Scientist: The target is an HTH luxR-type domain-containing protein from Actinomycetes.

Target sequence: MAPGDGTIAPGVTRRLIAEFAAPGRARRRPDGPGPAVLDALTRREREVLGCLSEGLSNADIARRLEMAEATVKSHVSRLLGKLELRSRVQAAVLGNELGLRGP

Starting nanobody: QVQLVESGGGLVQAGASLRLSCAASGSLFGIKIISMGWYRQAPGKQRELVAAILNAVGTTNYADSVKGRFTISRDRAKNMVYLQMNSLKPEDTAVYYCNFVLLGELSASTSWGQGTQVTVSS

In silico complex, binder last:
């Protein structure tokens, strides 16, 4: 915690961040399209990417999205290829930049 | 770091064509372009998708209002994205923004251009 004279109390800090992060609607895509990768993926592809950004295993994704684990594996493989990603780590890095979460 | 520069906007009459270009400036060493897109915002309206493309596979998505009239394309070697706009209508009047999604070794970022004005008079 920064000092009191150059330090802001934690509760005040959270309120200031919330105010500047602005009304939740200040997300990268709060009410509109973009960035381009999200608009070029299907809804299911975005959901899988969001789960990957949370670090979920294929088994966890299968449970979260209510699909067979083999189907999840297929979706992940196709998504990585479609985006020319070398690994799930790269998918997670991308998903985190985009602010994606699983459902 | 990476800055996007749009060009090709202007004032034209309905029925005309324009071609927008967007180039990435700055160093792209170690950076992969994942996707590119064009978005537009008319006065008093929210920004909307015009067209998007996945860089690797070339898959595209268009807003219904521009299908058949606009074509997005990219040049992977030059790191450029284009928007060919045919049969322009006054309703196409807006500021057009390009967008790139970039992936580095262990980082990702999104970039938006400053916008280029397209005005279509009736």
């Amino acid at each position: 915690m920064a000092p009191g004279d150059g330090t802001i109390a934690p509760g005040v800090t959270r309120r200031l961040i919330a105010e500047f992060a602005a009304p939740g609607r200040a997300r990268r895509r709060p009410d509109g399209p973009g960035p381009a990768v999200l608009d070029a993926l299907t809804r299911r592809e975005r959901e899988v990417l969001g789960c990957l950004s949370e670090g979920l295993s294929n088994a966890d994704i299968a449970r979260r999205l209510e699909m067979a684990e083999a189907t999840v594996k297929s979706h992940v493989s196709r998504l990585l290829g479609k985006l020319e990603l070398r690994s799930r780590v790269q998918a997670a890095v991308l998903g985190n930049e985009l602010g994606l979460r699983g459902p | 770091q990476v800055q996007l520069v749009e060009s090709g906007g202007g004032l034209v009459q309905a029925g005309a064509s324009l071609r927008l270009s967007c180039a990435a400036s700055g160093s792209l060493f170690g950076i992969k372009i994942i996707s590119m897109g064009w978005y537009r915002q008319a006065p008093g309206k929210q920004r909307e998708l015009v067209a998007a493309i996945l860089n690797a596979v070339g898959t595209t998505n268009y807003a219904d209002s521009v299908k058949g009239r606009f074509t997005i394309s990219r040049d992977r070697a030059k790191n450029m994205v284009y928007l060919q706009m045919n049969s322009l209508k006054p309703e196409d009047t807006a500021v057009y923004y390009c967008n790139f999604v970039l992936l580095g070794e262990l980082s990702a970022s999104t970039s938006w251009g400053q916008g280029t004005q397209v005005t279509v008079s009736s």

All structures here are models, and their effects on binding are computed, not measured.

The first trial is p.Ser35Ala/p.Glu105Asp, numbering sequentially along each chain. Binder Ser35 touches target Ala36 and hydrogen-bonds to Val37's backbone, while binder Glu105 forms a salt bridge with target Arg86. What happens?

Colleague: It scores below the starting design, which stays the current lead. The pose shifts, both bonds disappear, and binder Tyr39 loses its hydrogen bonds too. Either mutation could be responsible.

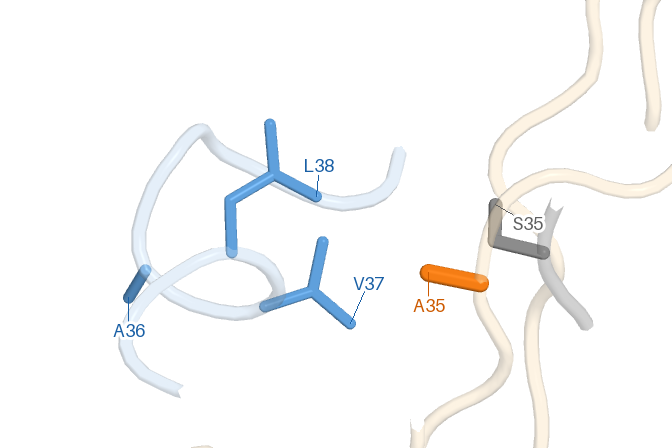
Binder p.Ser35Ala near target Ala36, Val37 and Leu38, with the old side chain gray, the new orange and the target blue. Dashes in these pictures mark polar contacts in a single prediction; a bond that most other predictions lack is treated as absent in the text.

Scientist: And p.Ser35Met/p.Asn61Glu? Binder Asn61 hydrogen-bonds to the backbone of target Asp39.

Colleague: The calculation strongly disfavors it and finds no reliable pose. Methionine may crowd position 35, and glutamate may repel target Asp39.

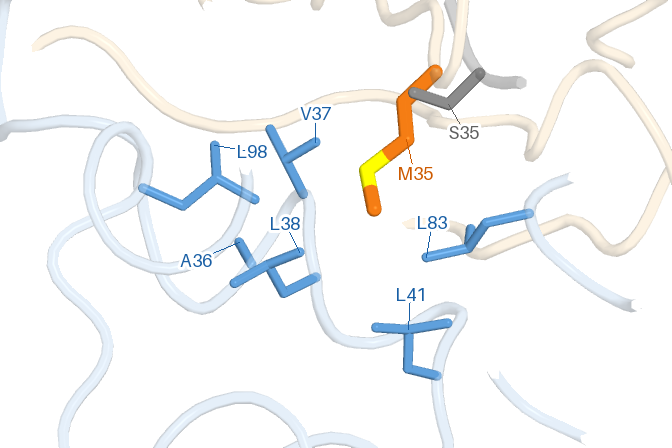
Binder p.Ser35Met near target Ala36, Val37 and Leu38.

Scientist: In p.Ile34Arg/p.Ser109Tyr, binder Ile34 rests against target Val37, and binder Ser109 grazes target Glu97.

Colleague: That is predicted to bind far worse. The placement is uncertain, so I can only suspect that a charge suits the greasy Val37 site poorly.

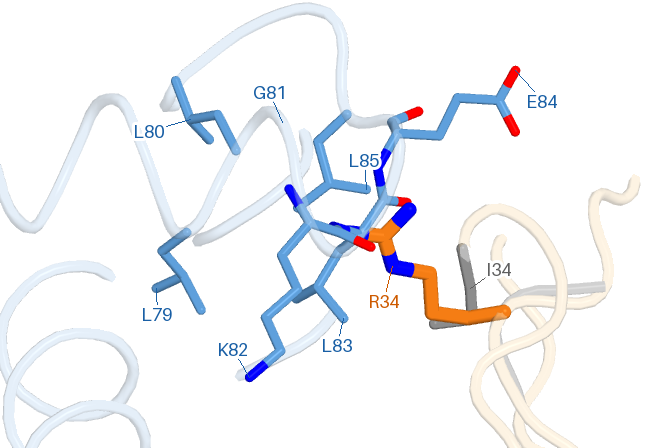
Binder p.Ile34Arg near target Leu83, Glu84 and Leu85.

Scientist: What about p.Phe29Ser/p.Glu105Asp? Binder Phe29 has no stable partner, and Glu105 pairs with target Arg86.

Colleague: It scores above the start and becomes the current lead. The shorter Asp105 keeps the salt bridge here, and Ser29 stays clear of the target. The contacts don't explain the gain.

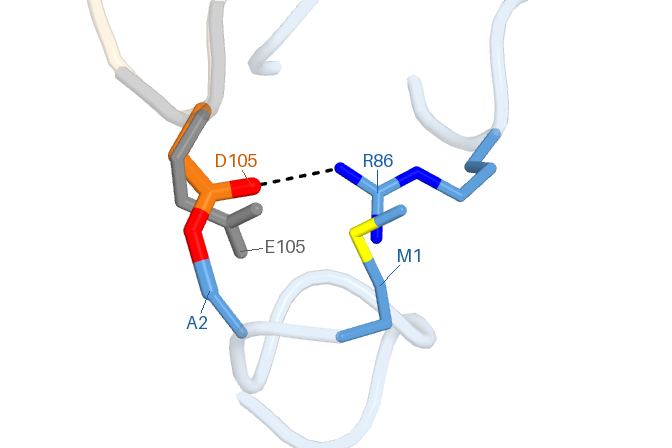
Binder p.Glu105Asp near target Arg86.

Scientist: Next is p.Leu54Ile/p.Leu106Phe. Binder Leu54 nestles among target Val37, Ala40, Lys82 and Leu83, while binder Leu106 brushes target Phe20, Val89 and Val93.

Colleague: Expect a much weaker binder than the current lead. Ile54 loses target Val37, and Phe106 remains peripheral. Branching nearer the backbone may fit position 54 poorly, though that mutation isn't isolated.

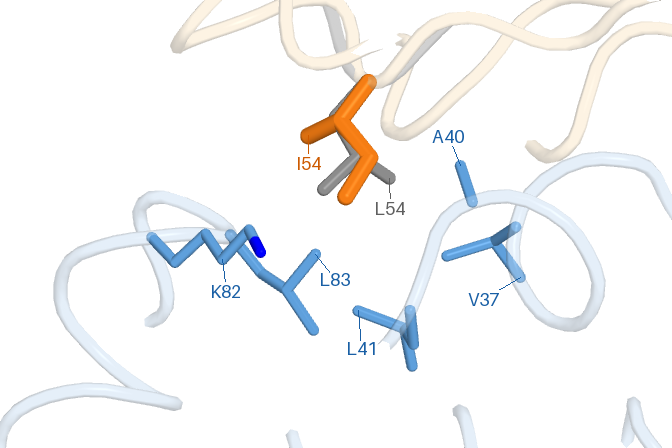
Binder p.Leu54Ile near target Val37, Ala40, Lys82 and Leu83.

Scientist: How does p.Ile34Phe/p.Val57Gln fare? Binder Ile34 meets target Val37, and binder Val57 meets target Lys82.

Colleague: It is predicted to bind worse. Gln57 keeps its partner, but Phe34 reaches target Leu38, Leu83 and Leu94 in a shifted pose. Binder Ser35 loses its hold, perhaps the price of accommodating the ring.

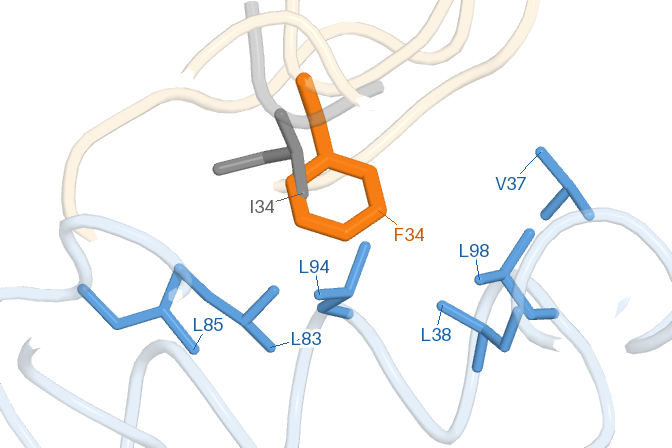
Binder p.Ile34Phe near target Val37, Leu38, Leu83 and Leu94.

Scientist: Take p.Leu103Ile/p.Ser109Ala. Binder Leu103 lies against target Gln90 and Val93, and Ser109 skims target Glu97.

Colleague: The calculation disfavors it. Ile103 adds target Leu85 and Leu94, and Ala109 still skims Glu97. However, binder Tyr39 and Ala52 lose packing against target Asp39, which may outweigh the local gain.

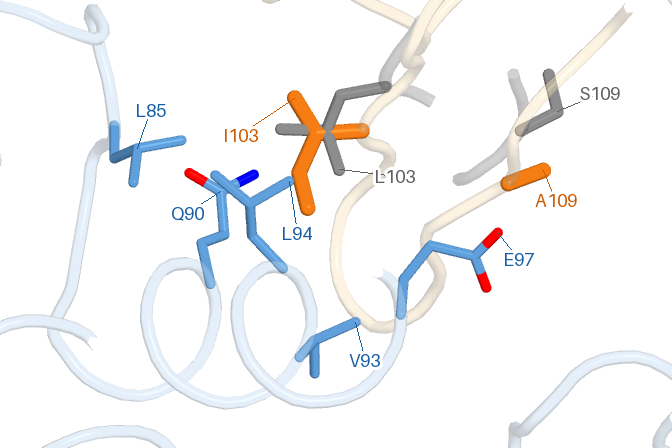
Binder p.Leu103Ile/p.Ser109Ala near target Leu85, Gln90, Val93, Leu94 and Glu97.

Scientist: And p.Val57Thr/p.Leu103Thr, replacing the binder side chains that touch target Lys82 and the Gln90 and Val93 patch?

Colleague: That scores far below the current lead. Thr57 retains target Lys82, but Thr103 only grazes target Leu85 and Gln90. Threonine is probably too short and polar to cover this patch.

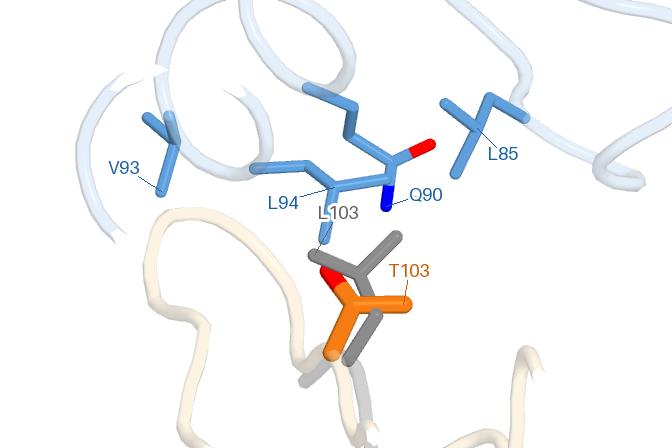
Binder p.Leu103Thr near target Leu85, Gln90, Val93 and Leu94.

Scientist: What does p.Asn99Leu do? Binder Asn99 touches target Pro35 and hydrogen-bonds to Ala36's backbone.

Colleague: Predicted binding is much worse. Leu99 makes no lasting contact, and binder Tyr39 loses packing against target Gly34 and Ala36. Leucine is similar in size but lacks the amide, so that hydrogen bond likely helps anchor the target loop.

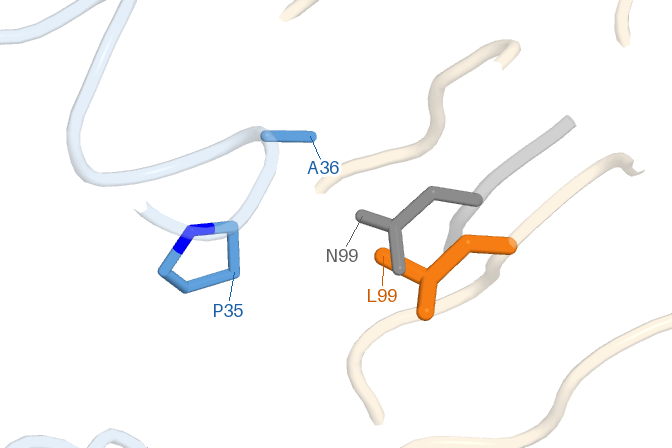
Binder p.Asn99Leu near target Pro35 and Ala36.

Scientist: Then p.Asn61Leu/p.Ser107Asp? Binder Asn61 bonds to target Asp39's backbone, and binder Ser107 lightly touches target Val93.

Colleague: The calculation strongly disfavors the pair, and no dependable pose emerges. Leucine cannot supply that hydrogen bond, and aspartate may be unwelcome beside a hydrophobic residue.

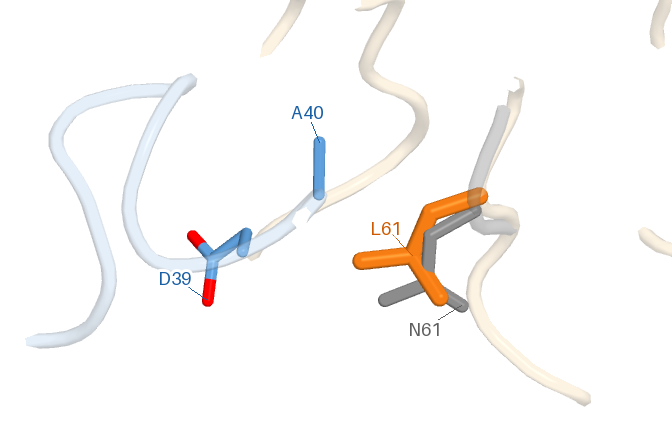
Binder p.Asn61Leu near target Asp39 and Ala40.

Scientist: In p.Ala52Ser/p.Ala56Pro, binder Ala52 contacts target Ala36 and Asp39, and binder Ala56 contacts target Glu84.

Colleague: It is expected to be a far weaker binder. Pro56 adds target Leu83, but Ser52 loses Asp39, and hydrogen bonds from binder Ser35 and Tyr39 disappear. Added polarity or a stiffened loop could be disturbing the fit.

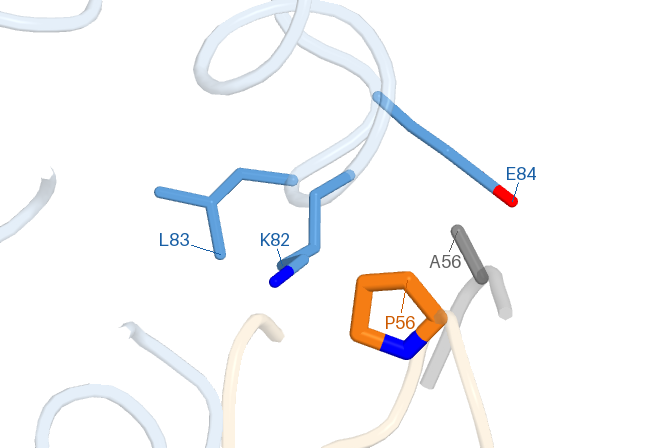
Binder p.Ala56Pro near target Lys82, Leu83 and Glu84.

Scientist: What about p.Ala56Tyr/p.Ala108Trp? Binder Ala56 sits by target Glu84, and binder Ala108 against target Val93, Leu94 and Glu97.

Colleague: It scores far below the current lead. The model cannot place it convincingly, possibly because one or both rings need more room than the alanines leave.

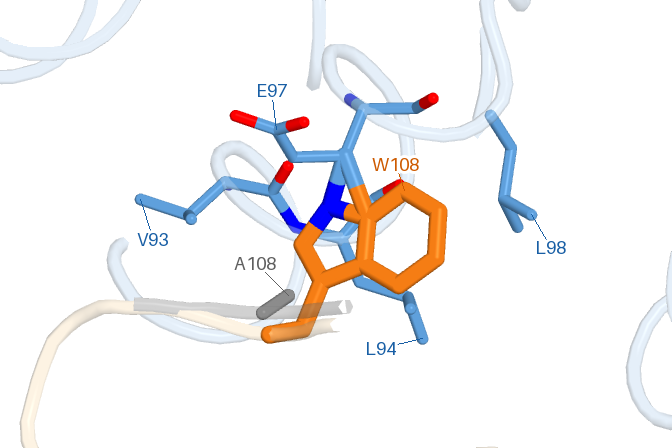
Binder p.Ala108Trp near target Val93, Leu94, Glu97 and Leu98.

Scientist: Consider p.Thr59Tyr/p.Thr110Asp. Binder Thr59 touches target Lys82. Binder Thr110 touches target Pro35 and makes a backbone hydrogen bond with Glu97.

Colleague: This is predicted to bind much worse, with no trustworthy pose. Tyrosine's bulk or aspartate's charge near target Glu97 might be the cause.

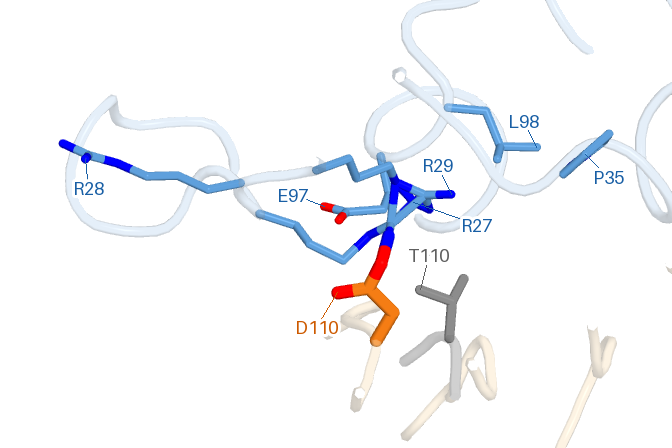
Binder p.Thr110Asp near target Pro35, Glu97 and Leu98.

Scientist: And p.Ser35Ile/p.Ser109Asn? Binder Ser35 bonds to target Val37's backbone, while Ser109 just reaches target Glu97.

Colleague: It is heavily disfavored by the calculation. Ile35 touches target Val37 without the bond, and Asn109 has no steady partner. The pose shifts and binder Tyr39 loses its bond to target Ala36, suggesting crowding at position 35.

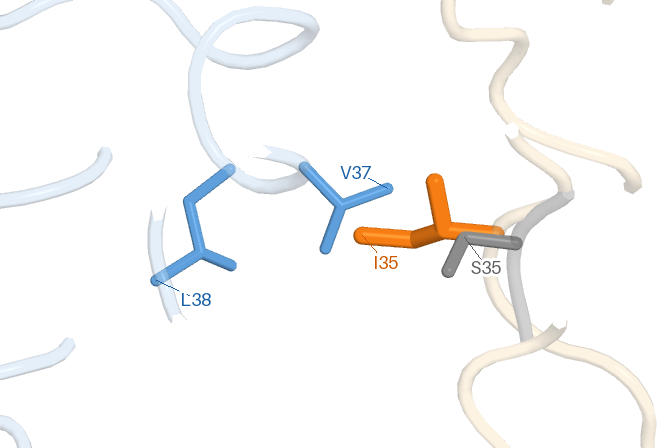
Binder p.Ser35Ile near target Val37 and Leu38.

Scientist: How about p.Thr110Arg, replacing the binder threonine beside target Pro35 and Glu97?

Colleague: It scores far below the current lead. Arg110 gains a salt bridge with target Glu97 and reaches Pro30, yet binder packing against target Asp39 and Lys82 loosens. The long side chain may disturb the wider fit more than its charge helps.

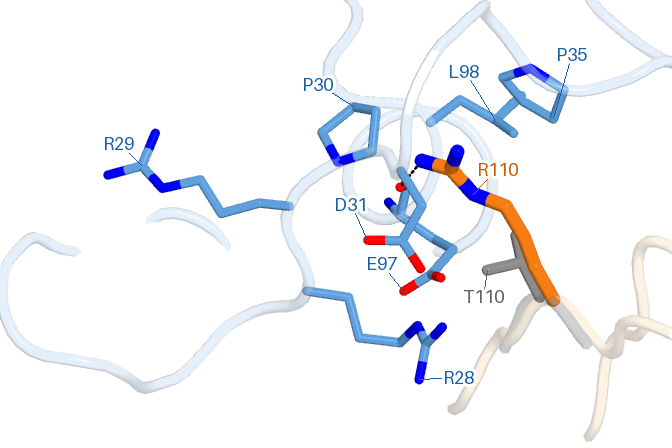
Binder p.Thr110Arg near target Pro30, Pro35 and Glu97.

Scientist: What about p.Leu102Phe? Binder Leu102 has no consistent target contact.

Colleague: The calculation favors it, so it joins Ser29 and Asp105 in the current lead. Phe102 has no steady partner either. It might support the CDR3 loop's shape, but the contacts offer no explanation.

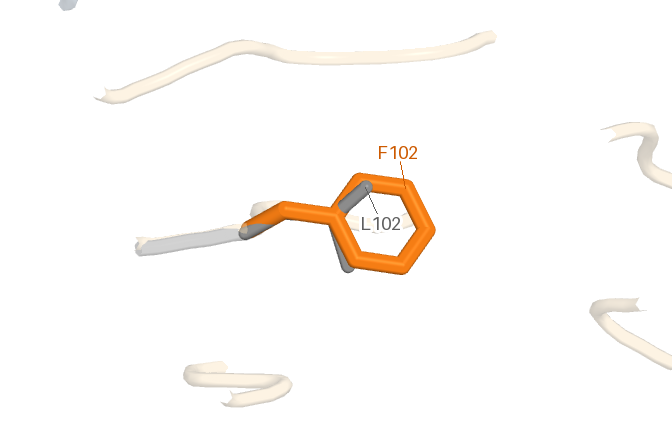
Binder p.Leu102Phe, with no target residue close enough to draw.

Scientist: Now p.Ser35Tyr/p.Gly37Ser. Binder Ser35 still holds target Ala36 and Val37, and binder Gly37 grazes target Ala36.

Colleague: A much weaker binder is expected. Tyr35 touches target Val37 and Leu98 without the backbone bond, and Ser37 makes no stable contact. Binder Tyr39 loses its bond to target Ala36, again suggesting too much bulk.

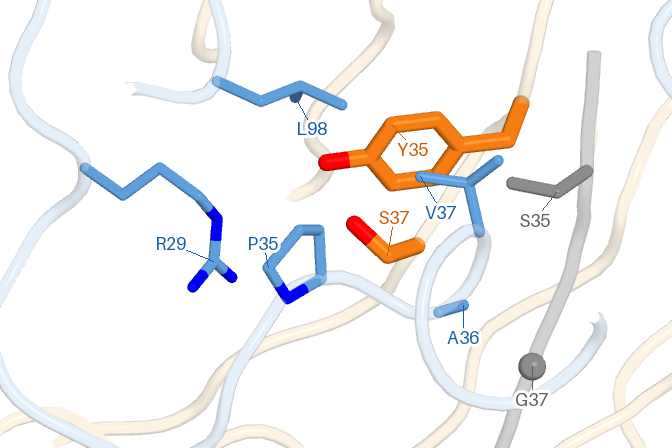
Binder p.Ser35Tyr/p.Gly37Ser near target Ala36, Val37 and Leu98.

Scientist: And p.Ser35Ala/p.Ala108Glu? Binder Ser35 has those same partners, and Ala108 lies against target Val93, Leu94 and Glu97.

Colleague: It is predicted to bind better and becomes the current lead. Ala35 keeps both partners without the hydrogen bond, while Glu108 has no steady contact. Binder Lys32 gains a salt bridge with target Glu84, and Leu103 reaches target Leu94, though binder Leu54 loses some packing. That rearrangement may explain the gain. Ala35 also appeared in the lower-scoring first trial, so context seems to matter, and neither mutation earns sole credit.

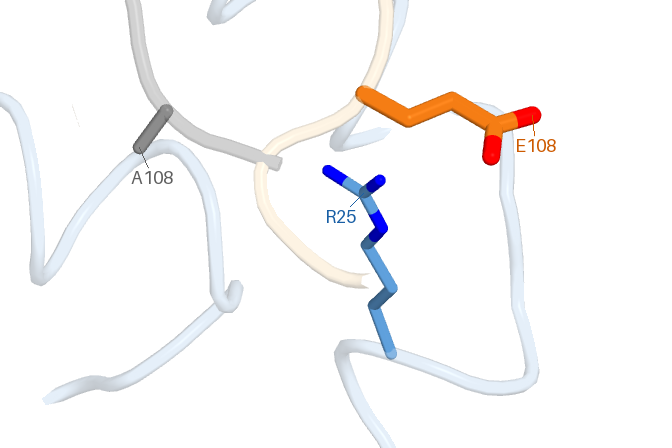
Binder p.Ala108Glu near target Arg25.

Scientist: What does p.Ala52Ile do? Binder Ala52 fits against target Ala36, Asp39 and Ala40.

Colleague: It scores far below the current lead and yields no credible pose. The site is probably too tight for isoleucine.

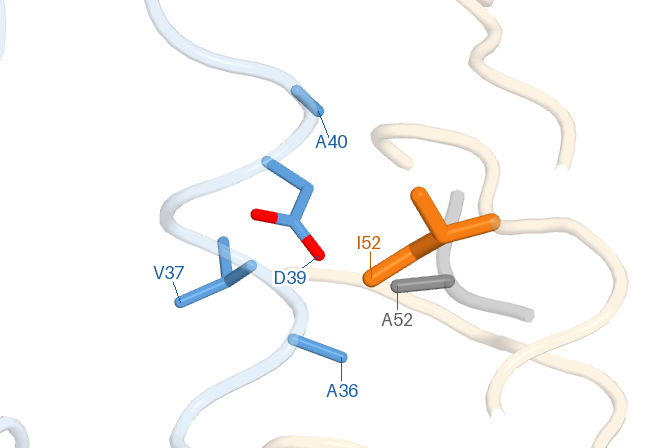
Binder p.Ala52Ile near target Ala36, Val37, Asp39 and Ala40.

Scientist: Which design is best overall?

Colleague: The one carrying p.Phe29Ser/p.Ser35Ala/p.Leu102Phe/p.Glu105Asp/p.Ala108Glu. It is predicted to bind far better than the start, with a confidently modelled interface.

Final nanobody: QVQLVESGGGLVQAGASLRLSCAASGSLSGIKIIAMGWYRQAPGKQRELVAAILNAVGTTNYADSVKGRFTISRDRAKNMVYLQMNSLKPEDTAVYYCNFVFLGDLSESTSWGQGTQVTVSS

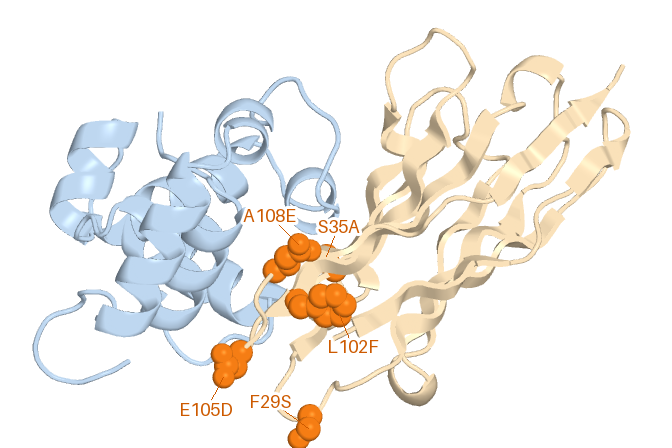
The final complex, with the target pale blue, the binder pale orange and the changed side chains as orange spheres.

Scientist: So what does this target want from a binder?

Colleague: The predictions favor a close fit along target Pro33 to Ala40. Binder Tyr39 and Asn99 hydrogen-bond to target Ala36's backbone, and binder Tyr39 and Asn61 bond to target Asp39, so keep those polar groups. Around them, the binder seems to need alanine or serine at 35, alanine at 52 and a compact threonine at 110.

Aliphatic side chains suit the hydrophobic contacts: binder Ile34 and Val101 against target Val37, Leu54 against target Ala40, Leu41 and Lys82, and Leu103 against target Val93 and Leu94. Binder Lys32 and Arg76 supply positive charge for target Glu84.

Avoid bulk at binder positions 35 and 52, and avoid replacing its hydrogen-bonding asparagines with leucine. Many of these mutations came in pairs, so their individual effects remain uncertain, but the predictions repeatedly disfavor designs that gain a local contact while loosening the hold on target Ala36 to Asp39.